# Designing a minibinder for a 2Fe-2S domain, swap by swap

Our target is a 2Fe-2S iron-sulfur cluster binding domain-containing protein.

Target sequence: MSIKVVFADSEVEAQWTEGSILEFAEKNGVMPDFGCRGGACGSCETRLLDGDVTYFEEPAYEPEQGHVLLCCSRPKEGIEQLKIDA

Starting minibinder: SQLDFARREGLSPRSLFYLYKLFEPIFRKNPNASRRELMELFEERSEIMLNRESLIRNFREMMREDGREVSREEMYRLMREMFEVMLRERFQ

Predicted structure:
């Protein structure tokens, strides 16, 4: 079963496919902030409301507690839902 | 101004905004930082940007949309000049 991804502020839901959460958002018409697209600048930092993520590589920018970097992460395998405050 | 910088360098609005977003969190997260403290944070950010292949590739791809190829030296110069413009706007 695929993971359901919810962008709570935009009120968009879709079944997860591939790529980064940022790329997935863009494909679904959601426009989160971003900059470097590689975990260094923090511009894609967004509050995580439910679920968890895995990073493609360890980000150099450390997100605040309860936040994730959309540009360099994907939903953690095995979760049923990922909910992002975007 | 940032627009003057973009005109001088031949940067598209998209590339200018990209450079802005690389650094605006430094200013937003450090509202009381001195000029020297902000420069230290810039140097930390630029070091990461110049030593991770994914970040170098992303930067070069953005600049290629403007029809230009940039060396790592030019990458640093563009980042530094953009940051200097942002500093001047903060401390005018």

Every structure and binding effect you will meet here is predicted by computation, not measured at the bench.

## Trial 1: L22N

We begin with L22N, in the binder's second helix, and predicted binding is reduced. Leu22 rests against the target's Cys36. Asparagine keeps that contact, touches Gly35 and even hydrogen-bonds to the backbone of Cys36. So why the loss? Probably the new bond does not repay the cost of stripping water from a polar amide. The starting design remains our incumbent, the best so far.

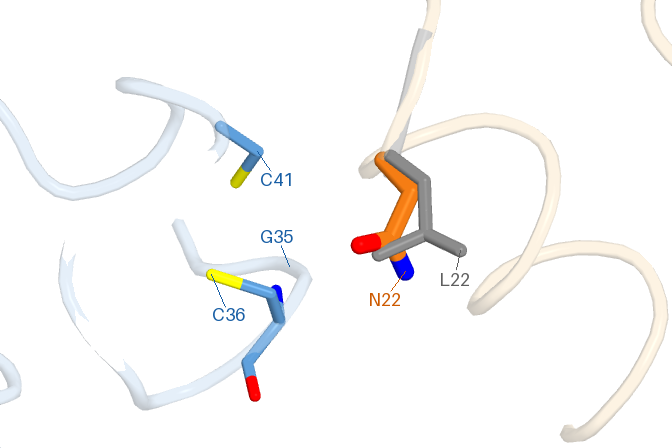
L22N beside Gly35, Cys36 and Cys41, with the old side chain in gray, the new one in orange and target residues in blue. Only one of the repeated predictions is pictured each time, with dashes for its possible hydrogen bonds; the description keeps to bonds found in a majority of the models.

## Trial 2: R45M

Moving to the third helix, R45M is predicted to destabilize the complex severely. Arg45 lies against the target's Ala40 and Cys41 and hydrogen-bonds to their backbone. With methionine, no reliable binding arrangement emerges. Methionine is long and flexible too, but it has no donors to offer backbone carbonyls, which suggests that arginine's polar tip is what counts. We keep Arg45.

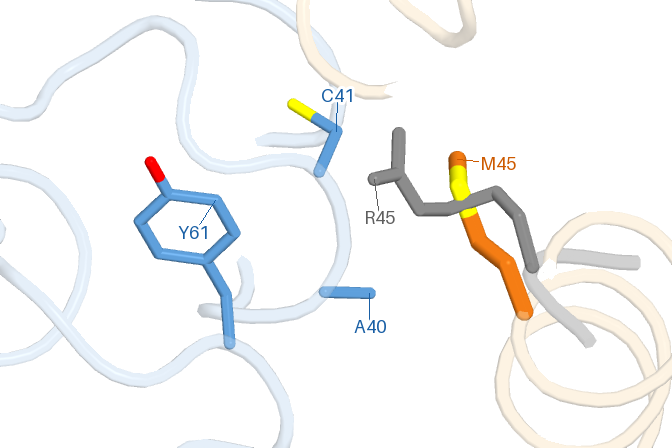
R45M with the target's Ala40, Cys41 and Tyr61.

## Trial 3: K21I

Back in the second helix, computed binding goes down sharply with K21I. Lys21 forms a salt bridge with the target's Asp33 and leans on Ser43, to which its own backbone is hydrogen-bonded. The isoleucine variant cannot be placed on the target with confidence. A shorter, uncharged side chain seems a poor partner for an aspartate, and the lysine stays.

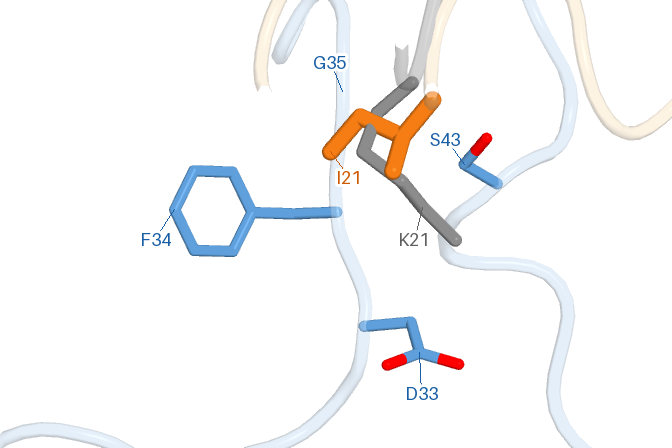
K21I with the target's Asp33, Phe34, Gly35 and Ser43.

## Trial 4: P25T

One helical turn along, P25T is predicted to boost binding. Pro25 simply sits against the target's Ser43, whereas threonine hydrogen-bonds to the backbone of Cys41 and nestles against Gly42. There is a price: the binder's Lys21 no longer leans on Ser43, Lys29 loses a hydrogen bond to Tyr61, and Arg45 stops packing against Ala40. The new hydroxyl plausibly outweighs all that, and removing a proline may also relax the helix. This design becomes the incumbent.

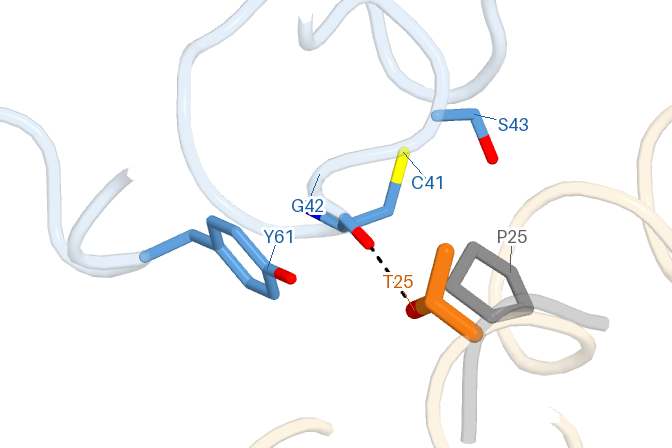
P25T with the target's Cys41, Gly42, Ser43 and Tyr61.

## Trial 5: K29Q

Further down the same helix, K29Q is predicted to diminish binding greatly. In the incumbent, Lys29 forms salt bridges with the target's Glu45 and Glu64. Glutamine is still polar and fairly long, yet the variant has no trustworthy bound structure. The natural inference is that this acidic patch calls for a positive charge, so we retain Lys29.

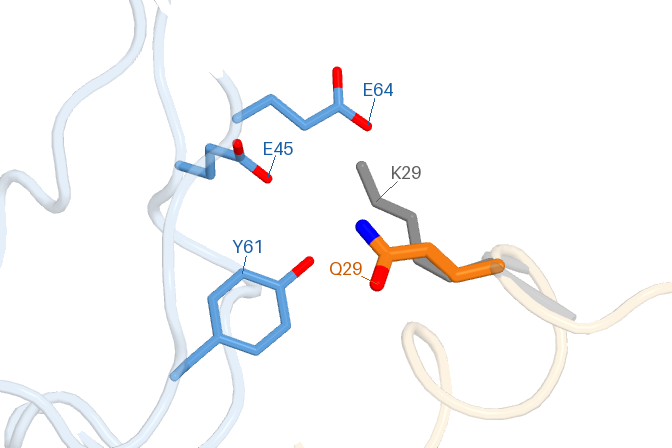
K29Q, laid onto the earlier design's pose, with the target's Glu45, Tyr61 and Glu64.

## Trial 6: T25Y

With T25Y, the design is predicted to bind much more weakly. Notice how attractive the contacts look. Tyrosine spreads over the target's Gly42, Ser43 and Tyr61 and hydrogen-bonds to Glu45. Elsewhere, the binder's Arg28 pairs with Asp33, and Arg45 and Arg52 add contacts.

But threonine's bond to the Cys41 backbone is gone, as is the salt bridge from Lys29 to Glu45. The ring may be too bulky here, although the contacts alone hardly explain so large a drop. Thr25 stays.

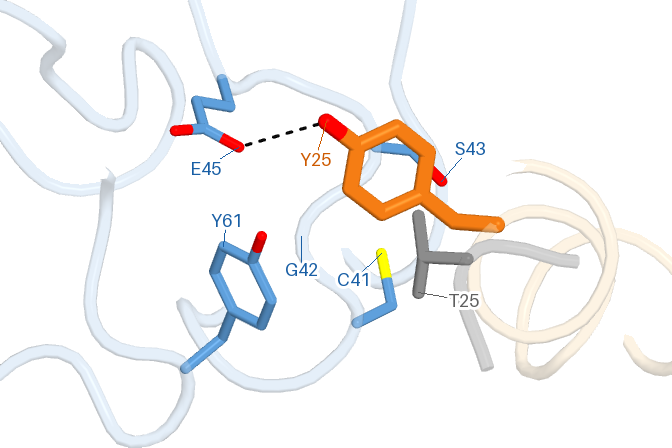
T25Y with the target's Cys41, Gly42, Ser43, Glu45 and Tyr61.

## Trial 7: K21V

Now K21V, and predicted binding is heavily reduced. The incumbent's lysine pairs with the target's Asp33 and lies along Phe34. Valine does neither, and only the hydrogen bond from the binder's backbone to Ser43 survives. That bond needs no particular side chain, so the loss probably reflects the missing reach and charge. We set this swap aside.

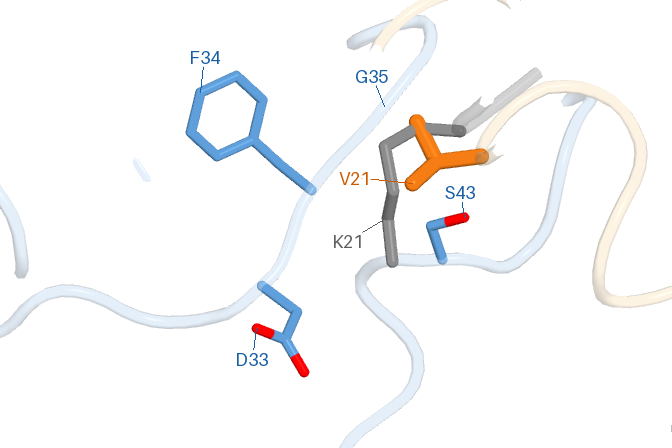
K21V with the target's Asp33, Phe34, Gly35 and Ser43.

## Trial 8: K21D

Reversing the charge with K21D is predicted to destabilize the complex substantially. Where lysine meets the target's Asp33, Phe34 and Ser43, aspartate leaves us without a credible model of the complex. It would bring a negative charge close to Asp33, so repulsion is a likely contributor, on top of the lost attraction. The incumbent stands.

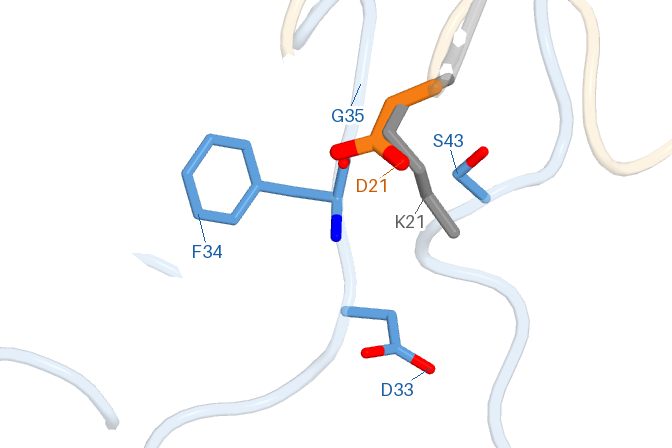
K21D with the target's Asp33, Phe34, Gly35 and Ser43.

## Trial 9: L55I

In the fourth helix we try L55I, and computed binding goes up. Leucine covers the target's Cys36, Gly38 and Ala40, while isoleucine gives up Ala40. Around it, the binder's Arg52 gains a hydrogen bond to the Gly38 backbone and settles against Glu57, and Asn58 touches Arg37 but loses its bond to the Cys36 backbone. Thr25 also leaves Gly42, and Lys29 leaves Glu45.

With changes in both directions, the cause is hard to pin down. Perhaps isoleucine's shape lets its neighbors sit better against this loop. We carry Ile55 forward with Thr25.

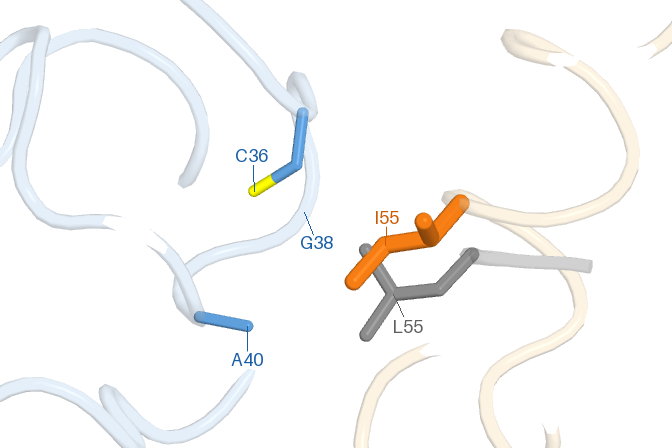
L55I with the target's Cys36, Gly38 and Ala40.

## Trial 10: T25P

T25P restores the original proline, and the design is predicted to bind more weakly. The hydrogen bond to the target's Cys41 backbone gives way to a simple contact with Ser43. Lys29 recovers Glu45 and Tyr61, and Arg45 shifts its packing from Cys41 to Ala40, but evidently that does not compensate. Threonine is thus favored over proline with either leucine or isoleucine at position 55, and we keep it.

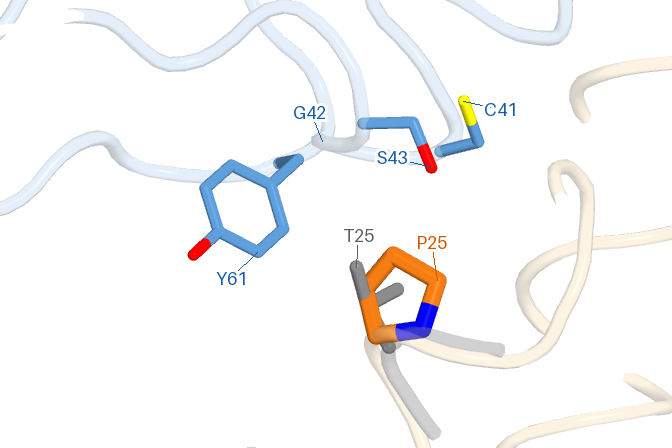
T25P with the target's Cys41, Gly42, Ser43 and Tyr61.

## Trial 11: R52Y

In the loop before the fourth helix, R52Y sends computed binding steeply down. Arg52 hydrogen-bonds to the backbone of the target's Gly38 and Glu58 and forms a salt bridge with Glu57. Tyrosine touches Gly38 and hydrogen-bonds to Glu57, but the backbone bonds and the charge pairing vanish. The binder's Ser54 also lets go of Glu57, and extra packing by Lys21 and Thr25 brings no rescue. Arginine's charged, forked tip appears to tie separate target loops together, so it stays.

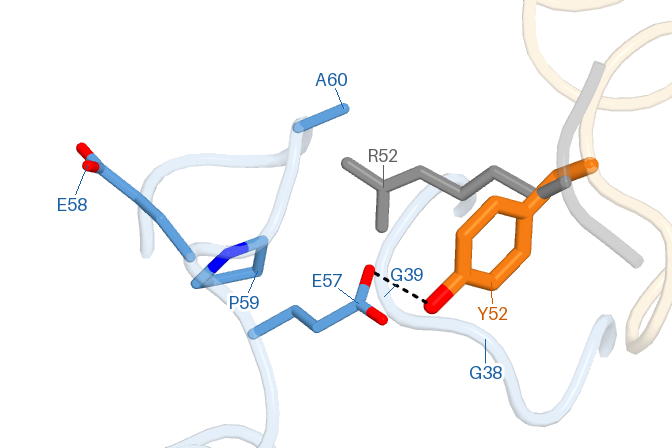
R52Y with the target's Gly38, Gly39, Glu57, Glu58, Pro59 and Ala60.

## Trial 12: K21L

Next comes K21L, which is predicted to diminish binding markedly. Like valine, leucine keeps the main-chain bond to the target's Ser43 and forfeits the salt bridge with Asp33. Thr25 picks up Gly42 and Asn58 bonds to the Gly35 backbone, to little avail. Leucine suits helices well, so poor helix formation is unlikely to be the common problem at this position. Missing charge and reach fit better, and we keep lysine.

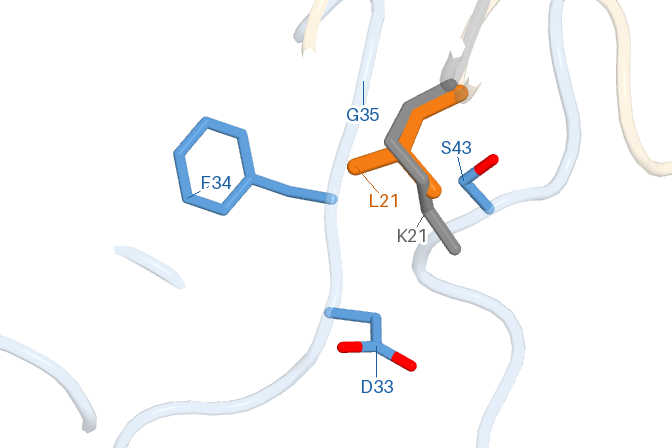
K21L with the target's Asp33, Phe34, Gly35 and Ser43.

## Trial 13: K21R

With K21R, predicted binding is essentially unchanged. Arginine lacks the salt bridge with the target's Asp33 and instead hydrogen-bonds to the backbone of Phe34. The Ser43 bond persists, and Thr25 gains contact with Gly42. So we should refine our reading: that particular salt bridge is replaceable. What the tolerated residues share is a long, positively charged side chain with a polar partner on this loop. A tie leaves the incumbent in place.

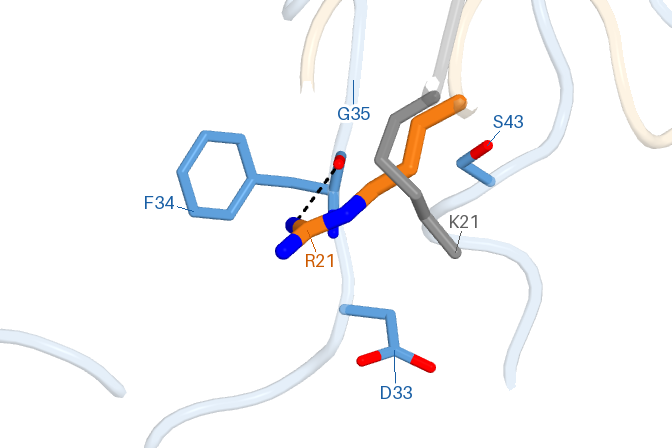
K21R with the target's Asp33, Phe34, Gly35 and Ser43.

## Trial 14: I55R

The swap I55R is predicted to destabilize the complex drastically. Ile55 lies against the target's Cys36 and Gly38, and the arginine variant finds no convincing way to dock. We can infer that this close, nonpolar contact has little room for a long charged group, and the target's neighboring Arg37 might repel it too. Ile55 remains.

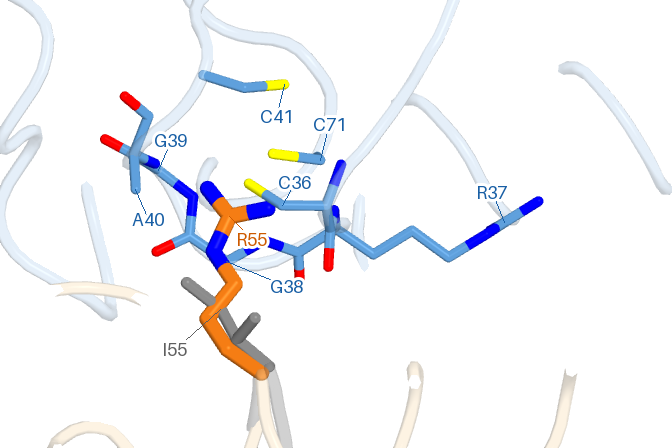
I55R, laid onto the earlier design's pose, with the target's Cys36, Arg37, Gly38, Gly39, Ala40, Cys41 and Cys71.

## Trial 15: L22V

Computed binding holds about steady with L22V. In the incumbent, Leu22 touches the target's Gly35 and Cys36. Valine does the same, and the binder's Tyr18 now contacts Cys36 as well. Set this beside the earlier asparagine, and nonpolar character seems to matter more here than exact size. With nothing gained, we stay with leucine.

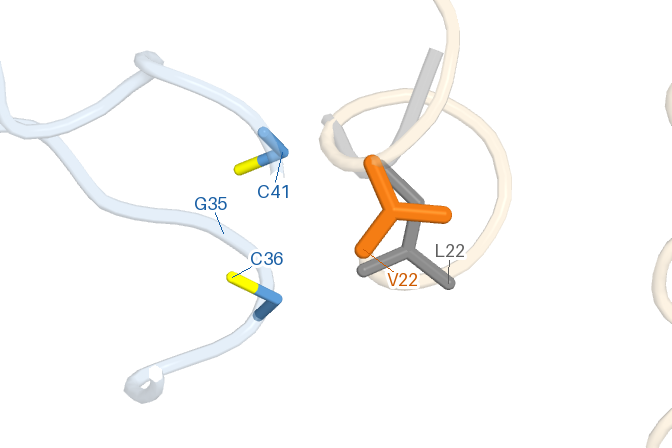
L22V with the target's Gly35, Cys36 and Cys41.

## Trial 16: S54T

S54T, in the fourth helix, makes no appreciable difference to predicted binding. Serine hydrogen-bonds to the target's Glu57, while threonine only grazes Glu57 and Gly38. Meanwhile Lys21 regains its packing on Ser43, Thr25 touches Gly42, and Lys29 pairs with Glu45 again. Either the serine's bond is worth little or these gains offset its loss, and we cannot tell which. Ser54 stays.

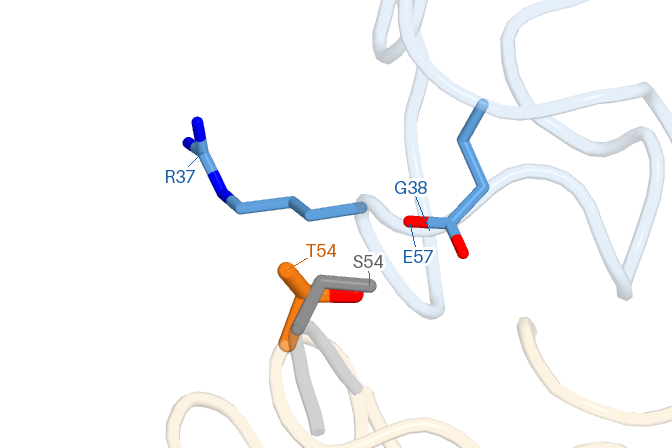
S54T with the target's Arg37, Gly38 and Glu57.

## Trial 17: Y18F

Removing a hydroxyl in the second helix, Y18F is predicted to stabilize the complex. Both rings lie against the target's Gly35, so the visible changes are elsewhere: Lys21 leans on Ser43, Thr25 meets Gly42, and Asn58 hydrogen-bonds to the Gly35 backbone. We have seen each of those in variants that brought no gain, so they are an incomplete explanation. Tyrosine's hydroxyl has no hydrogen-bond partner on the target, and shedding it may make the ring cheaper to bury. This becomes the incumbent.

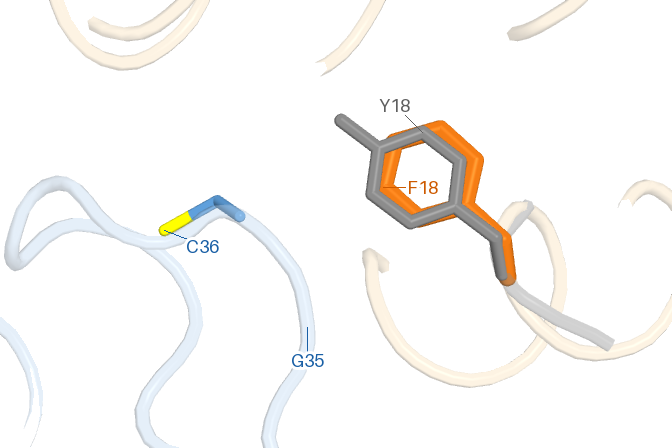
Y18F with the target's Gly35 and Cys36.

## The resulting design

Our best design overall carries Y18F, P25T and L55I. It is predicted to bind much more tightly than the starting design, and its interface is modelled with confidence.

Final sequence: SQLDFARREGLSPRSLFFLYKLFETIFRKNPNASRRELMELFEERSEIMLNRESIIRNFREMMREDGREVSREEMYRLMREMFEVMLRERFQ

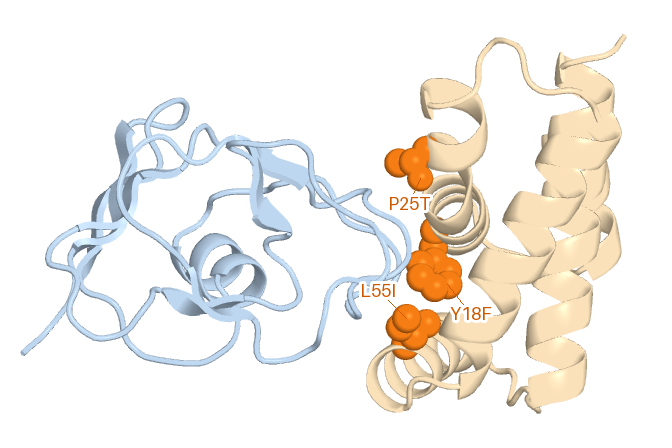
The whole final complex, with the target in pale blue, the binder in pale orange and the side chains that differ from the start as orange spheres.

## What this target wants from a binder

So what should you take home? The predictions favor a binder that wraps the target's glycine- and cysteine-rich loop, from Gly35 to Ser43. Over Gly35, Cys36 and Gly38, they prefer nonpolar side chains: phenylalanine at binder position 18, leucine or valine at 22, and isoleucine at 55.

The loop's exposed backbone appears to want hydrogen-bond donors, supplied by Thr25 at Cys41, Arg45 at Ala40 and Cys41, and Arg52 at Gly38. Around that loop, the predictions favor positive charge facing acidic residues: lysine or arginine at 21 near Asp33, Lys29 at Glu64, and Arg52 again at Glu57. Position 54 accepts serine or threonine. The binder's Ile48 and Asn58 also touch the target, but no swap tests them.

The predictions argue against aliphatic or acidic residues at 21, the neutral replacements tried at 29, 45 and 52, proline or tyrosine at 25, asparagine at 22 and arginine at 55. Above all, they favor matching each side chain's chemistry to its patch of the target over simply adding contacts.